# Designing a minibinder against a QdtA cupin domain protein

The target was a sugar 3,4-ketoisomerase QdtA cupin domain-containing protein from Alphaproteobacteria, possibly just one domain of it.

Target sequence: MLEQIKYKNKIYALIVRKDFRKKKGVSFFTPNNFNLQFGYMKHQKNYFIKPHLHKKRLSKIFYTSEVIHLLKGKLRIDFYNDKKNYLFSKIIKANDIITLIQGSHGFKTIEPVEMLEVKQGPFHENRDKIKFKKVDEKKIKII

Starting minibinder, 83 residues: MYSEEELAELMAAAAERGDRAALRRLAREFARRYMRDVDAITELLEDGQAVYFYFDDDNDEYYIRFYDPDGRLFDSFKYRRER

Predicted structure:
């Protein structure tokens, strides 16, 4: 299952649930102008991709996109808007993949978790985040 | 034809005035236009309302759920996809 999380006509996140099955050909799920592209590919045996080189290019990056592959457990993702107001929460489970494209978010482990993360670089220790007060647990809404 | 943002604004207004018939018609139009390449959308509306769209490929049905600003489900329905 492929899910979109949208606010004010903007895609905040994409969730690929572990039961995802391709209904169409190959495509990238992210809008073409995003600097981090997430896609699905399915090929038969002996399919050949010609050797190729990617040209050097300069890119402008406004958002830190990240991909989380949850290997084990359950993780709650809390979404916030640009004014740091809480919006809603989603749960991801083992073998779900979330791509966080824009907006603000926080996490809470519901079970012990193991996860892999791919994140837009470069990495800058201590300088990449603005932290703010989390939502009151009583106000959590899971949709 | 309304833009995606205009359609979302109309859904929020219909929900505020309690017009469930209008809300359901608008949500069906939203699903018809935007549920082509995804299985689900969570759309946040102004004032913290939300609509959850789900397509059940096995039964060829849309499920739509409406949430108020407190996260309470206040209406839901399903229907078969039209040709």
């Amino acid at each position: 299952m492929l899910e979109q999380i949208k606010y004010k006509n903007k895609i905040y996140a994409l969730i690929v649930r572990k039961d995802f099955r391709k209904k169409k050909g190959v495509s990238f799920f992210t809008p073409n102008n995003f600097n981090l592209q997430f896609g699905y590919m399915k090929h038969q045996k002996n399919y050949f991709i010609k050797p190729h080189l990617h040209k050097k290019r300069l890119s402008k990056i406004f958002y830190t996109s990240e991909v989380i592959h949850l290997l084990k457990g359950k993780l709650r993702i809390d979404f916030y808007n640009d004014k740091k107001n809480y919006l809603f929460s989603k749960i991801i489970k083992a073998n779900d993949i979330i791509t966080l494209i824009q907006g603000s978010h926080g996490f809470k482990t519901i079970e012990p978790v193991e996860m892999l993360e791919v994140k837009q670089g470069p990495f800058h220790e201590n300088r990449d985040k603005i932290k703010f007060k989390k939502v009151d647990e009583k106000k959590i809404k899971i949709i | 034809m309304y833009s995606e943002e205009e359609l979302a604004e109309l859904m929020a207004a219909a929900a505020e005035r309690g017009d469930r018939a209008a809300l359901r018609r608008l949500a069906r139009e939203f699903a018809r236009r935007y549920m082509r390449d995804v299985d689900a959308i969570t759309e946040l509306l102004e004032d913290g309302q939300a609509v959850y769209f789900y397509f059940d490929d096995d039964n060829d049905e849309y499920y739509i759920r409406f949430y108020d600003p407190d996260g309470r489900l206040f209406d839901s329905f399903k229907y078969r996809r039209e040709r």

The site centred on the target's N-terminal stretch, M1 to N9, together with nearby L87, F88 and K90 and the C-terminal K141 and I143. Binder D39 and the first-strand residues A40, T42 and L44 formed backbone hydrogen bonds with target L2, Q4 and K6, as neighbouring strands do in a β-sheet. Around this pairing, binder E4 and E46 made salt bridges to target K6 and K8, respectively.

All structures and outcomes here were computed predictions, not laboratory measurements. Each trial made one or two swaps in the baseline, meaning the best design up to that point, and was judged against it. Swaps always refer to binder residues.

## 1. T42E and E46D

Placed in the starting design, T42E and E46D seemed strongly unfavorable to predicted binding. Binder T42 had paired with the backbone of target Q4 and K6, rested against F88 and hydrogen-bonded to K90, while binder E46 had held target K8. The variant could not be placed reliably on the target. Threonine suits β-strands and aspartate has less reach than glutamate, so either swap could have been responsible.

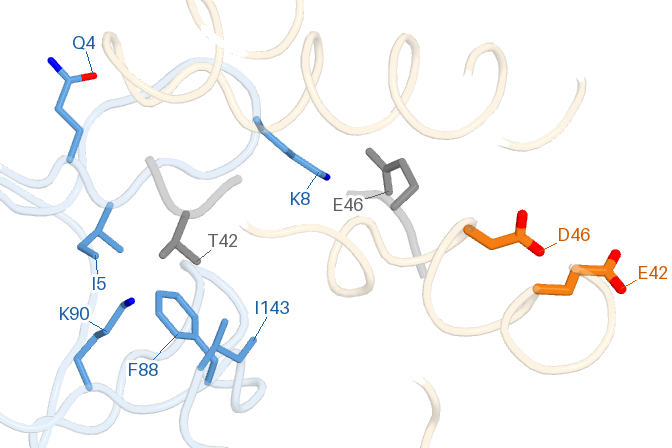
T42E and E46D overlaid on the earlier pose near target Q4, K8, F88 and K90, with old side chains gray, new ones orange and target residues blue. The close-ups each come from a single predicted structure, whose polar contacts are dashed; some don't hold up in repeat predictions, and the text doesn't count them.

## 2. E43Q and A50M

The short version for E43Q with A50M: binding was predicted to be much worse. Binder E43 had only grazed target K6 and N9, and binder A50 had only grazed I143, yet the variant had no dependable docking position. Such faint contacts did not explain so large a loss.

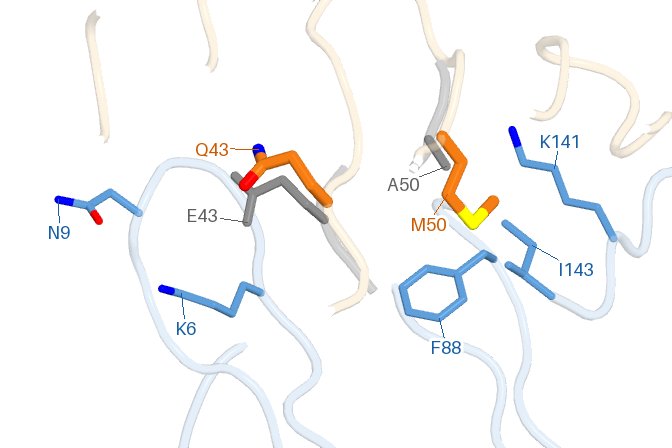
E43Q and A50M overlaid on the earlier pose, with target K6, N9, F88, K141 and I143.

## 3. G48D and F55E

The computed outcome of G48D with F55E was a large loss in target engagement. The backbone of binder G48 had hydrogen-bonded to target K141, whereas D48 hardly met that lysine. Binder position 55 had no consistent contact before or after. Replacing a flexible glycine or putting a charge in place of an aromatic ring may have disturbed the binder's own fold, but the effects were not separated.

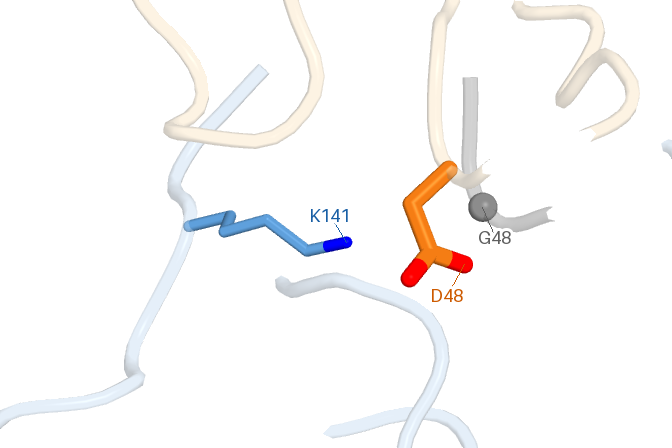
G48D beside target K141.

## 4. A40Y

A40Y appeared highly unfavorable to modelled binding. Binder A40 had sat within the strand pairing, bonded to the backbone of target L2 and Q4 and touching E3. With tyrosine, no trustworthy arrangement of the complex emerged. Since this swap came alone, it suggested that a bulky ring was hard to accommodate where the strands met.

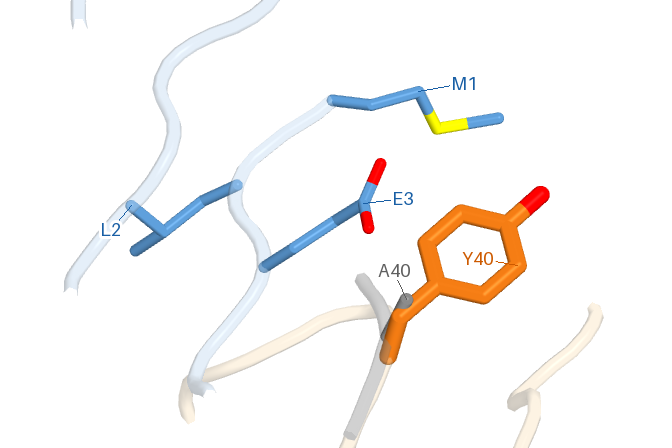
A40Y with target M1, L2 and E3.

## 5. Y52D

In short, Y52D was expected to bind far worse. Binder Y52, on the second strand, had brushed target M1, E3, K90 and I143, and aspartate kept no lasting contact. The binder shifted, losing the contacts of its E4, T42 and G48 that had involved target N9, K90 and K141, respectively. The ring may have supported the interface's shape despite touching the target so lightly.

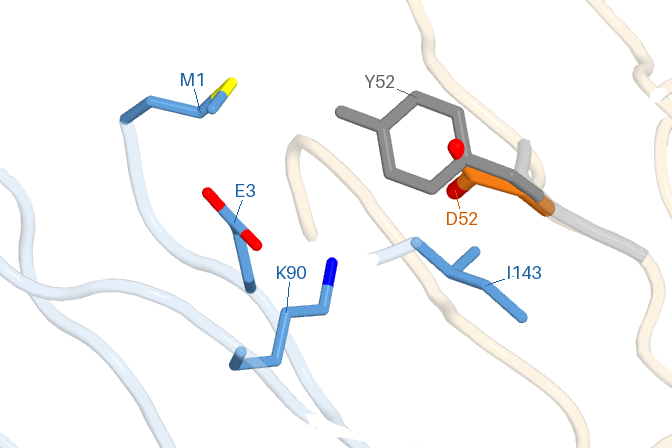
Y52D with target M1, E3, K90 and I143.

## 6. E43Y

The predicted outcome of E43Y for target engagement was an improvement. Where glutamate on the binder's first strand had scarcely reached target K6 and N9, tyrosine lay against K6 and hydrogen-bonded to the backbone of N9. An aromatic ring can cover a lysine's hydrocarbon stem while its hydroxyl reaches a polar partner, which plausibly explained the gain. E43Y was carried into the baseline.

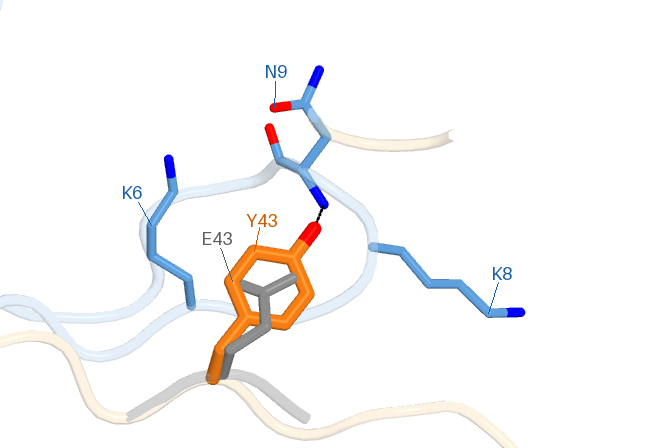
E43Y with target K6, K8 and N9.

## 7. D70E

In the new baseline, D70E seemed inconsequential for predicted binding. This binder loop residue only skimmed target K141 with either side chain. Lengthening the acid produced no salt bridge, and the swap was not kept.

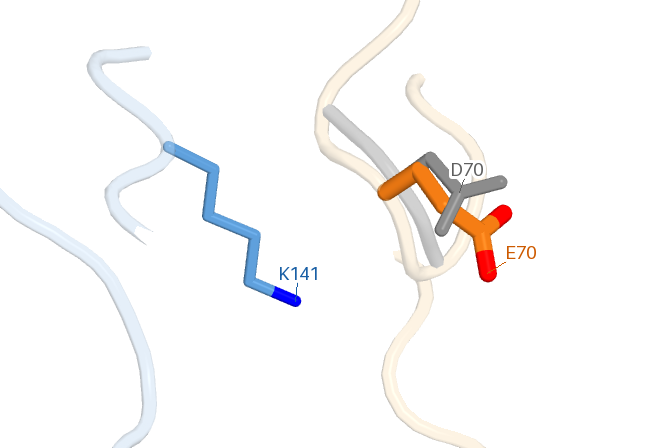
D70E beside target K141.

## 8. V38P

The short version for V38P: likely no change in modelled binding. In the binder loop before the first strand, proline leaned on target L2 and Q4 as valine had, so either compact nonpolar residue apparently served. Elsewhere, binder E46 gained contact with target Y7 and binder E4 lost contact with N9. The baseline retained valine.

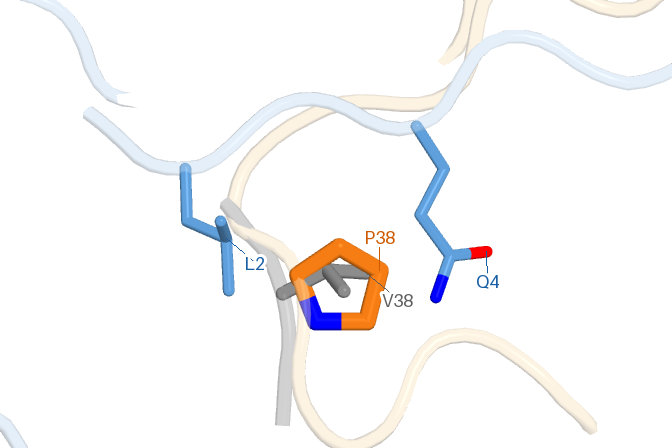
V38P with target L2 and Q4.

## 9. L44V

The computed outcome of L44V was essentially no change in engagement. Valine preserved the binder's backbone bond to target K6 and still nestled against Y7, L87 and F88. This hydrophobic patch apparently did not need leucine's full length. The swap was not adopted.

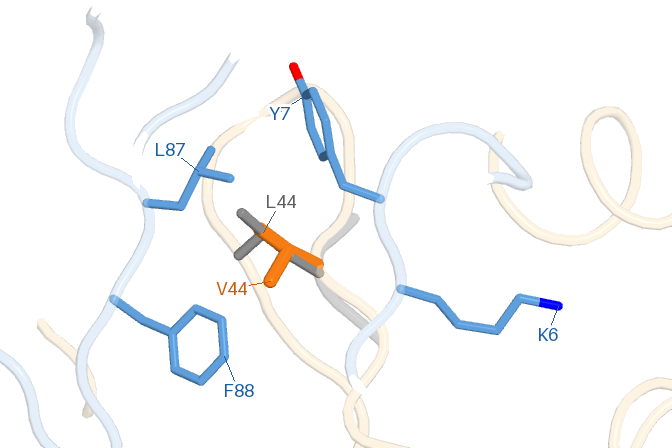
L44V with target K6, Y7, L87 and F88.

## 10. A40S and L44A

Together, A40S and L44A appeared favorable to predicted binding. Binder S40 kept the backbone bonds to target L2 and Q4 but gave up alanine's contact with E3. Binder A44 kept both the bond to target K6 and the contacts with Y7, L87 and F88. Nearby, binder E46 gained a hydrogen bond to target Y7, while binder T42 lost one to E3.

Small side chains may have let the paired strands settle more comfortably, although neither swap could be credited alone. Both joined E43Y in the baseline.

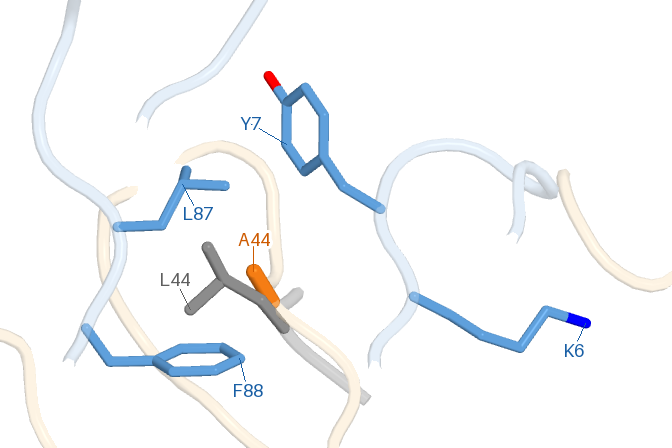
L44A with target K6, Y7, L87 and F88.

## 11. D39I and S40W

In brief, D39I with S40W was expected to bind much worse. Binder D39 had touched target M1 and hydrogen-bonded to the backbone of L2. Isoleucine lost those bonds and simply rested on L2 and Q4, which binder V38 no longer contacted. Binder W40 retained its backbone pairing and pressed against target M1 and E3.

The loss could have reflected a frayed end to the pairing, excess bulk at position 40 as suspected for A40Y, or both.

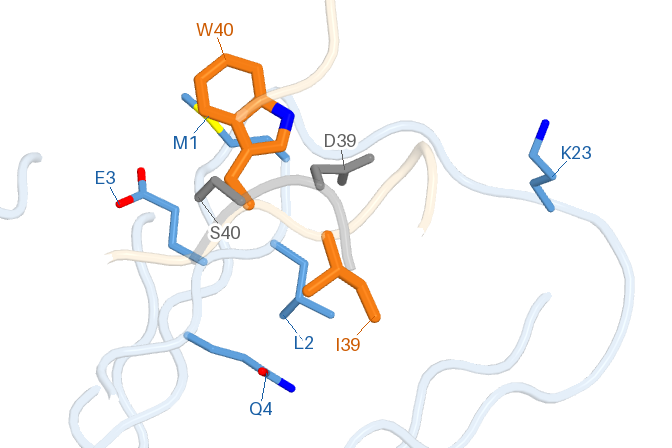
S40W and D39I with target M1, L2, E3, Q4 and K23.

## 12. D37L and A44L

The modelled outcome of D37L with A44L was a loss of engagement. Binder D37 had lain against target V26, whereas L37 only brushed L2. Restoring leucine at binder position 44 added contacts with target I5 and F79. However, binder E46 traded its hydrogen bond to target Y7 for simple contact, and binder Y67 replaced T42 against F88.

The larger residue thus touched more of the target without yielding a better design, though the loop swap may have contributed to the decline.

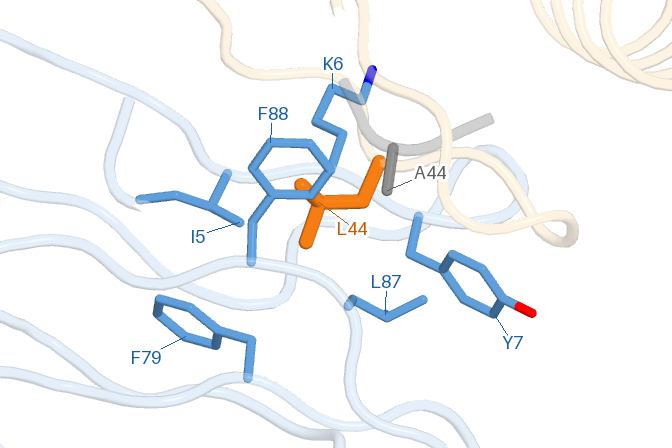
A44L with target I5, K6, Y7, F79, L87 and F88.

## 13. P69A

P69A seemed to make little difference to predicted binding. This binder loop position hydrogen-bonded to target K141 through its backbone, and alanine did so too, suggesting that the proline ring was dispensable. The baseline stayed as it was.

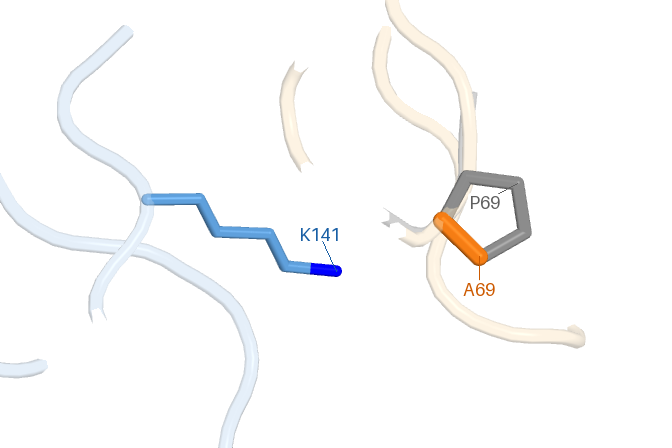
P69A beside target K141.

## 14. A44P

The short version for A44P: far worse computed binding. Proline still touched target Y7, L87 and F88, but the backbone bond to K6 disappeared, as did the hydrogen bond from binder E46 to target Y7. Proline has no backbone NH to donate. Leucine, valine and alanine had all maintained the bond to K6, so broken strand pairing was the likely cause.

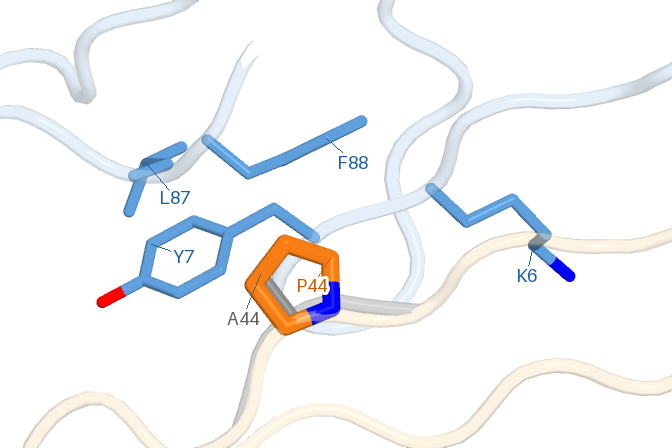
A44P with target K6, Y7, L87 and F88.

## 15. Y54R

The predicted outcome of Y54R was no appreciable change in engagement. Tyrosine on the binder's second strand had rested against target M1, which arginine hardly reached. That contact appeared to matter little, and the swap was not carried forward.

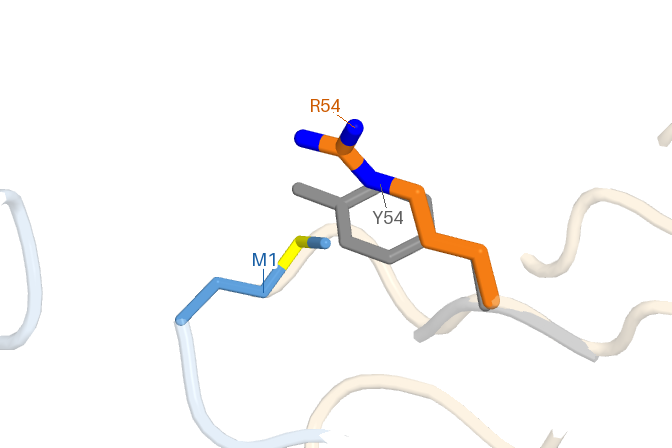
Y54R beside target M1.

## 16. P69G

Placed in the baseline, P69G appeared inconsequential for modelled binding. Glycine preserved the binder's backbone hydrogen bond to target K141, as alanine had, again suggesting that the side chain contributed little. Proline remained.

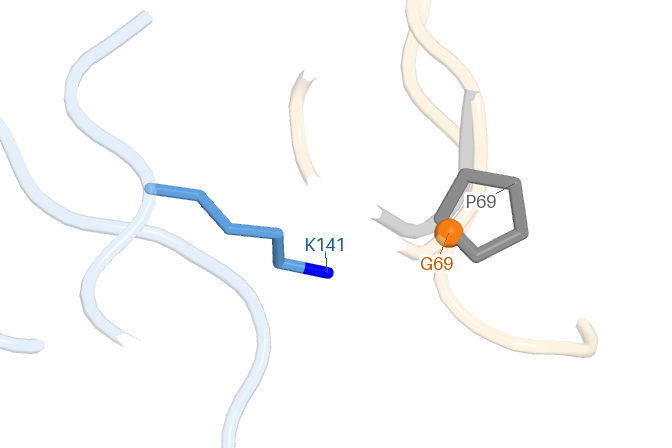
P69G beside target K141.

## 17. E4T and S40N

In short, E4T with S40N was predicted to bind worse. On the binder's first helix, T4 still touched target N9 but lacked glutamate's salt bridge to K6. Binder N40 kept its backbone pairing and added contacts with target M1 and E3. Binder Y43 also settled against target N9, while the hydrogen bond from binder E46 to target Y7 gave way to simple contact. The missing charge or the larger residue at position 40 could each have accounted for the loss.

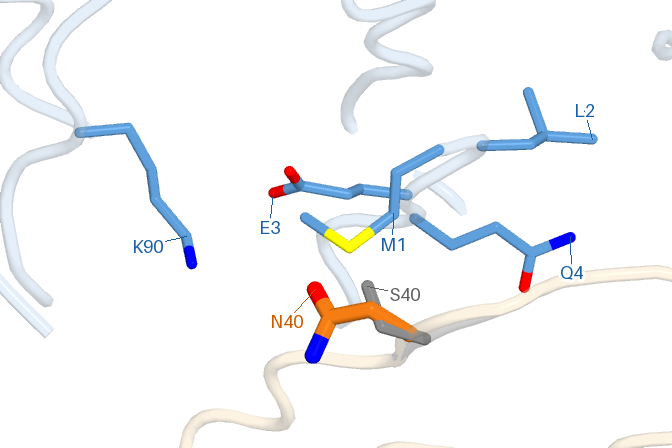
S40N with target M1, L2, E3, Q4 and K90.

## The final design and what the target wants

The best design came from trial 10 and carried A40S, E43Y and L44A. It was predicted to bind far better than the starting design, and its interface was modelled with confidence.

Final sequence: MYSEEELAELMAAAAERGDRAALRRLAREFARRYMRDVDSITYALEDGQAVYFYFDDDNDEYYIRFYDPDGRLFDSFKYRRER

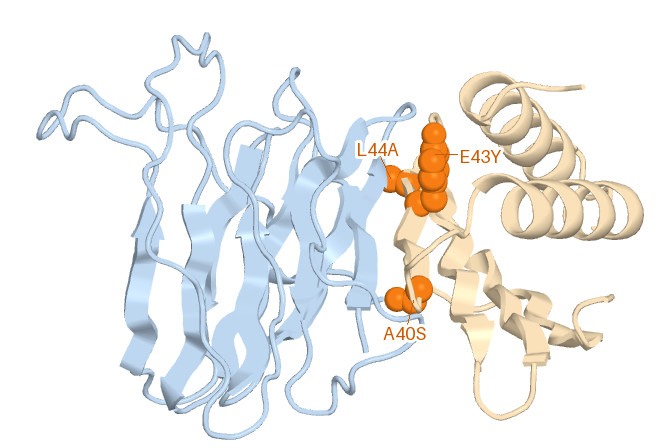
The whole final complex, with the target pale blue, the binder pale orange and side chains that differ from the start as orange spheres.

Above all, the predictions favored an unbroken backbone pairing of binder positions 39, 40, 42 and 44 with target L2, Q4 and K6. Along it, they favored a small residue at 40, serine or alanine, and tyrosine at 43 to meet target K6 and N9, the only gain traced to a single swap. At 44, alanine sufficed against target Y7, L87 and F88, with leucine and valine also workable. The best design retained aspartate at 39, threonine at 42, and glutamates at 4 and 46 facing target lysines, although none of these was tested alone.

Binder positions 38, 54, 69 and 70 tolerated the swaps tried. The predictions argued against proline at 44, a bulky side chain at 40 and aspartate in place of Y52. They also advised caution at binder positions 37, 48, 50 and 55, which were changed only in paired swaps that fared worse.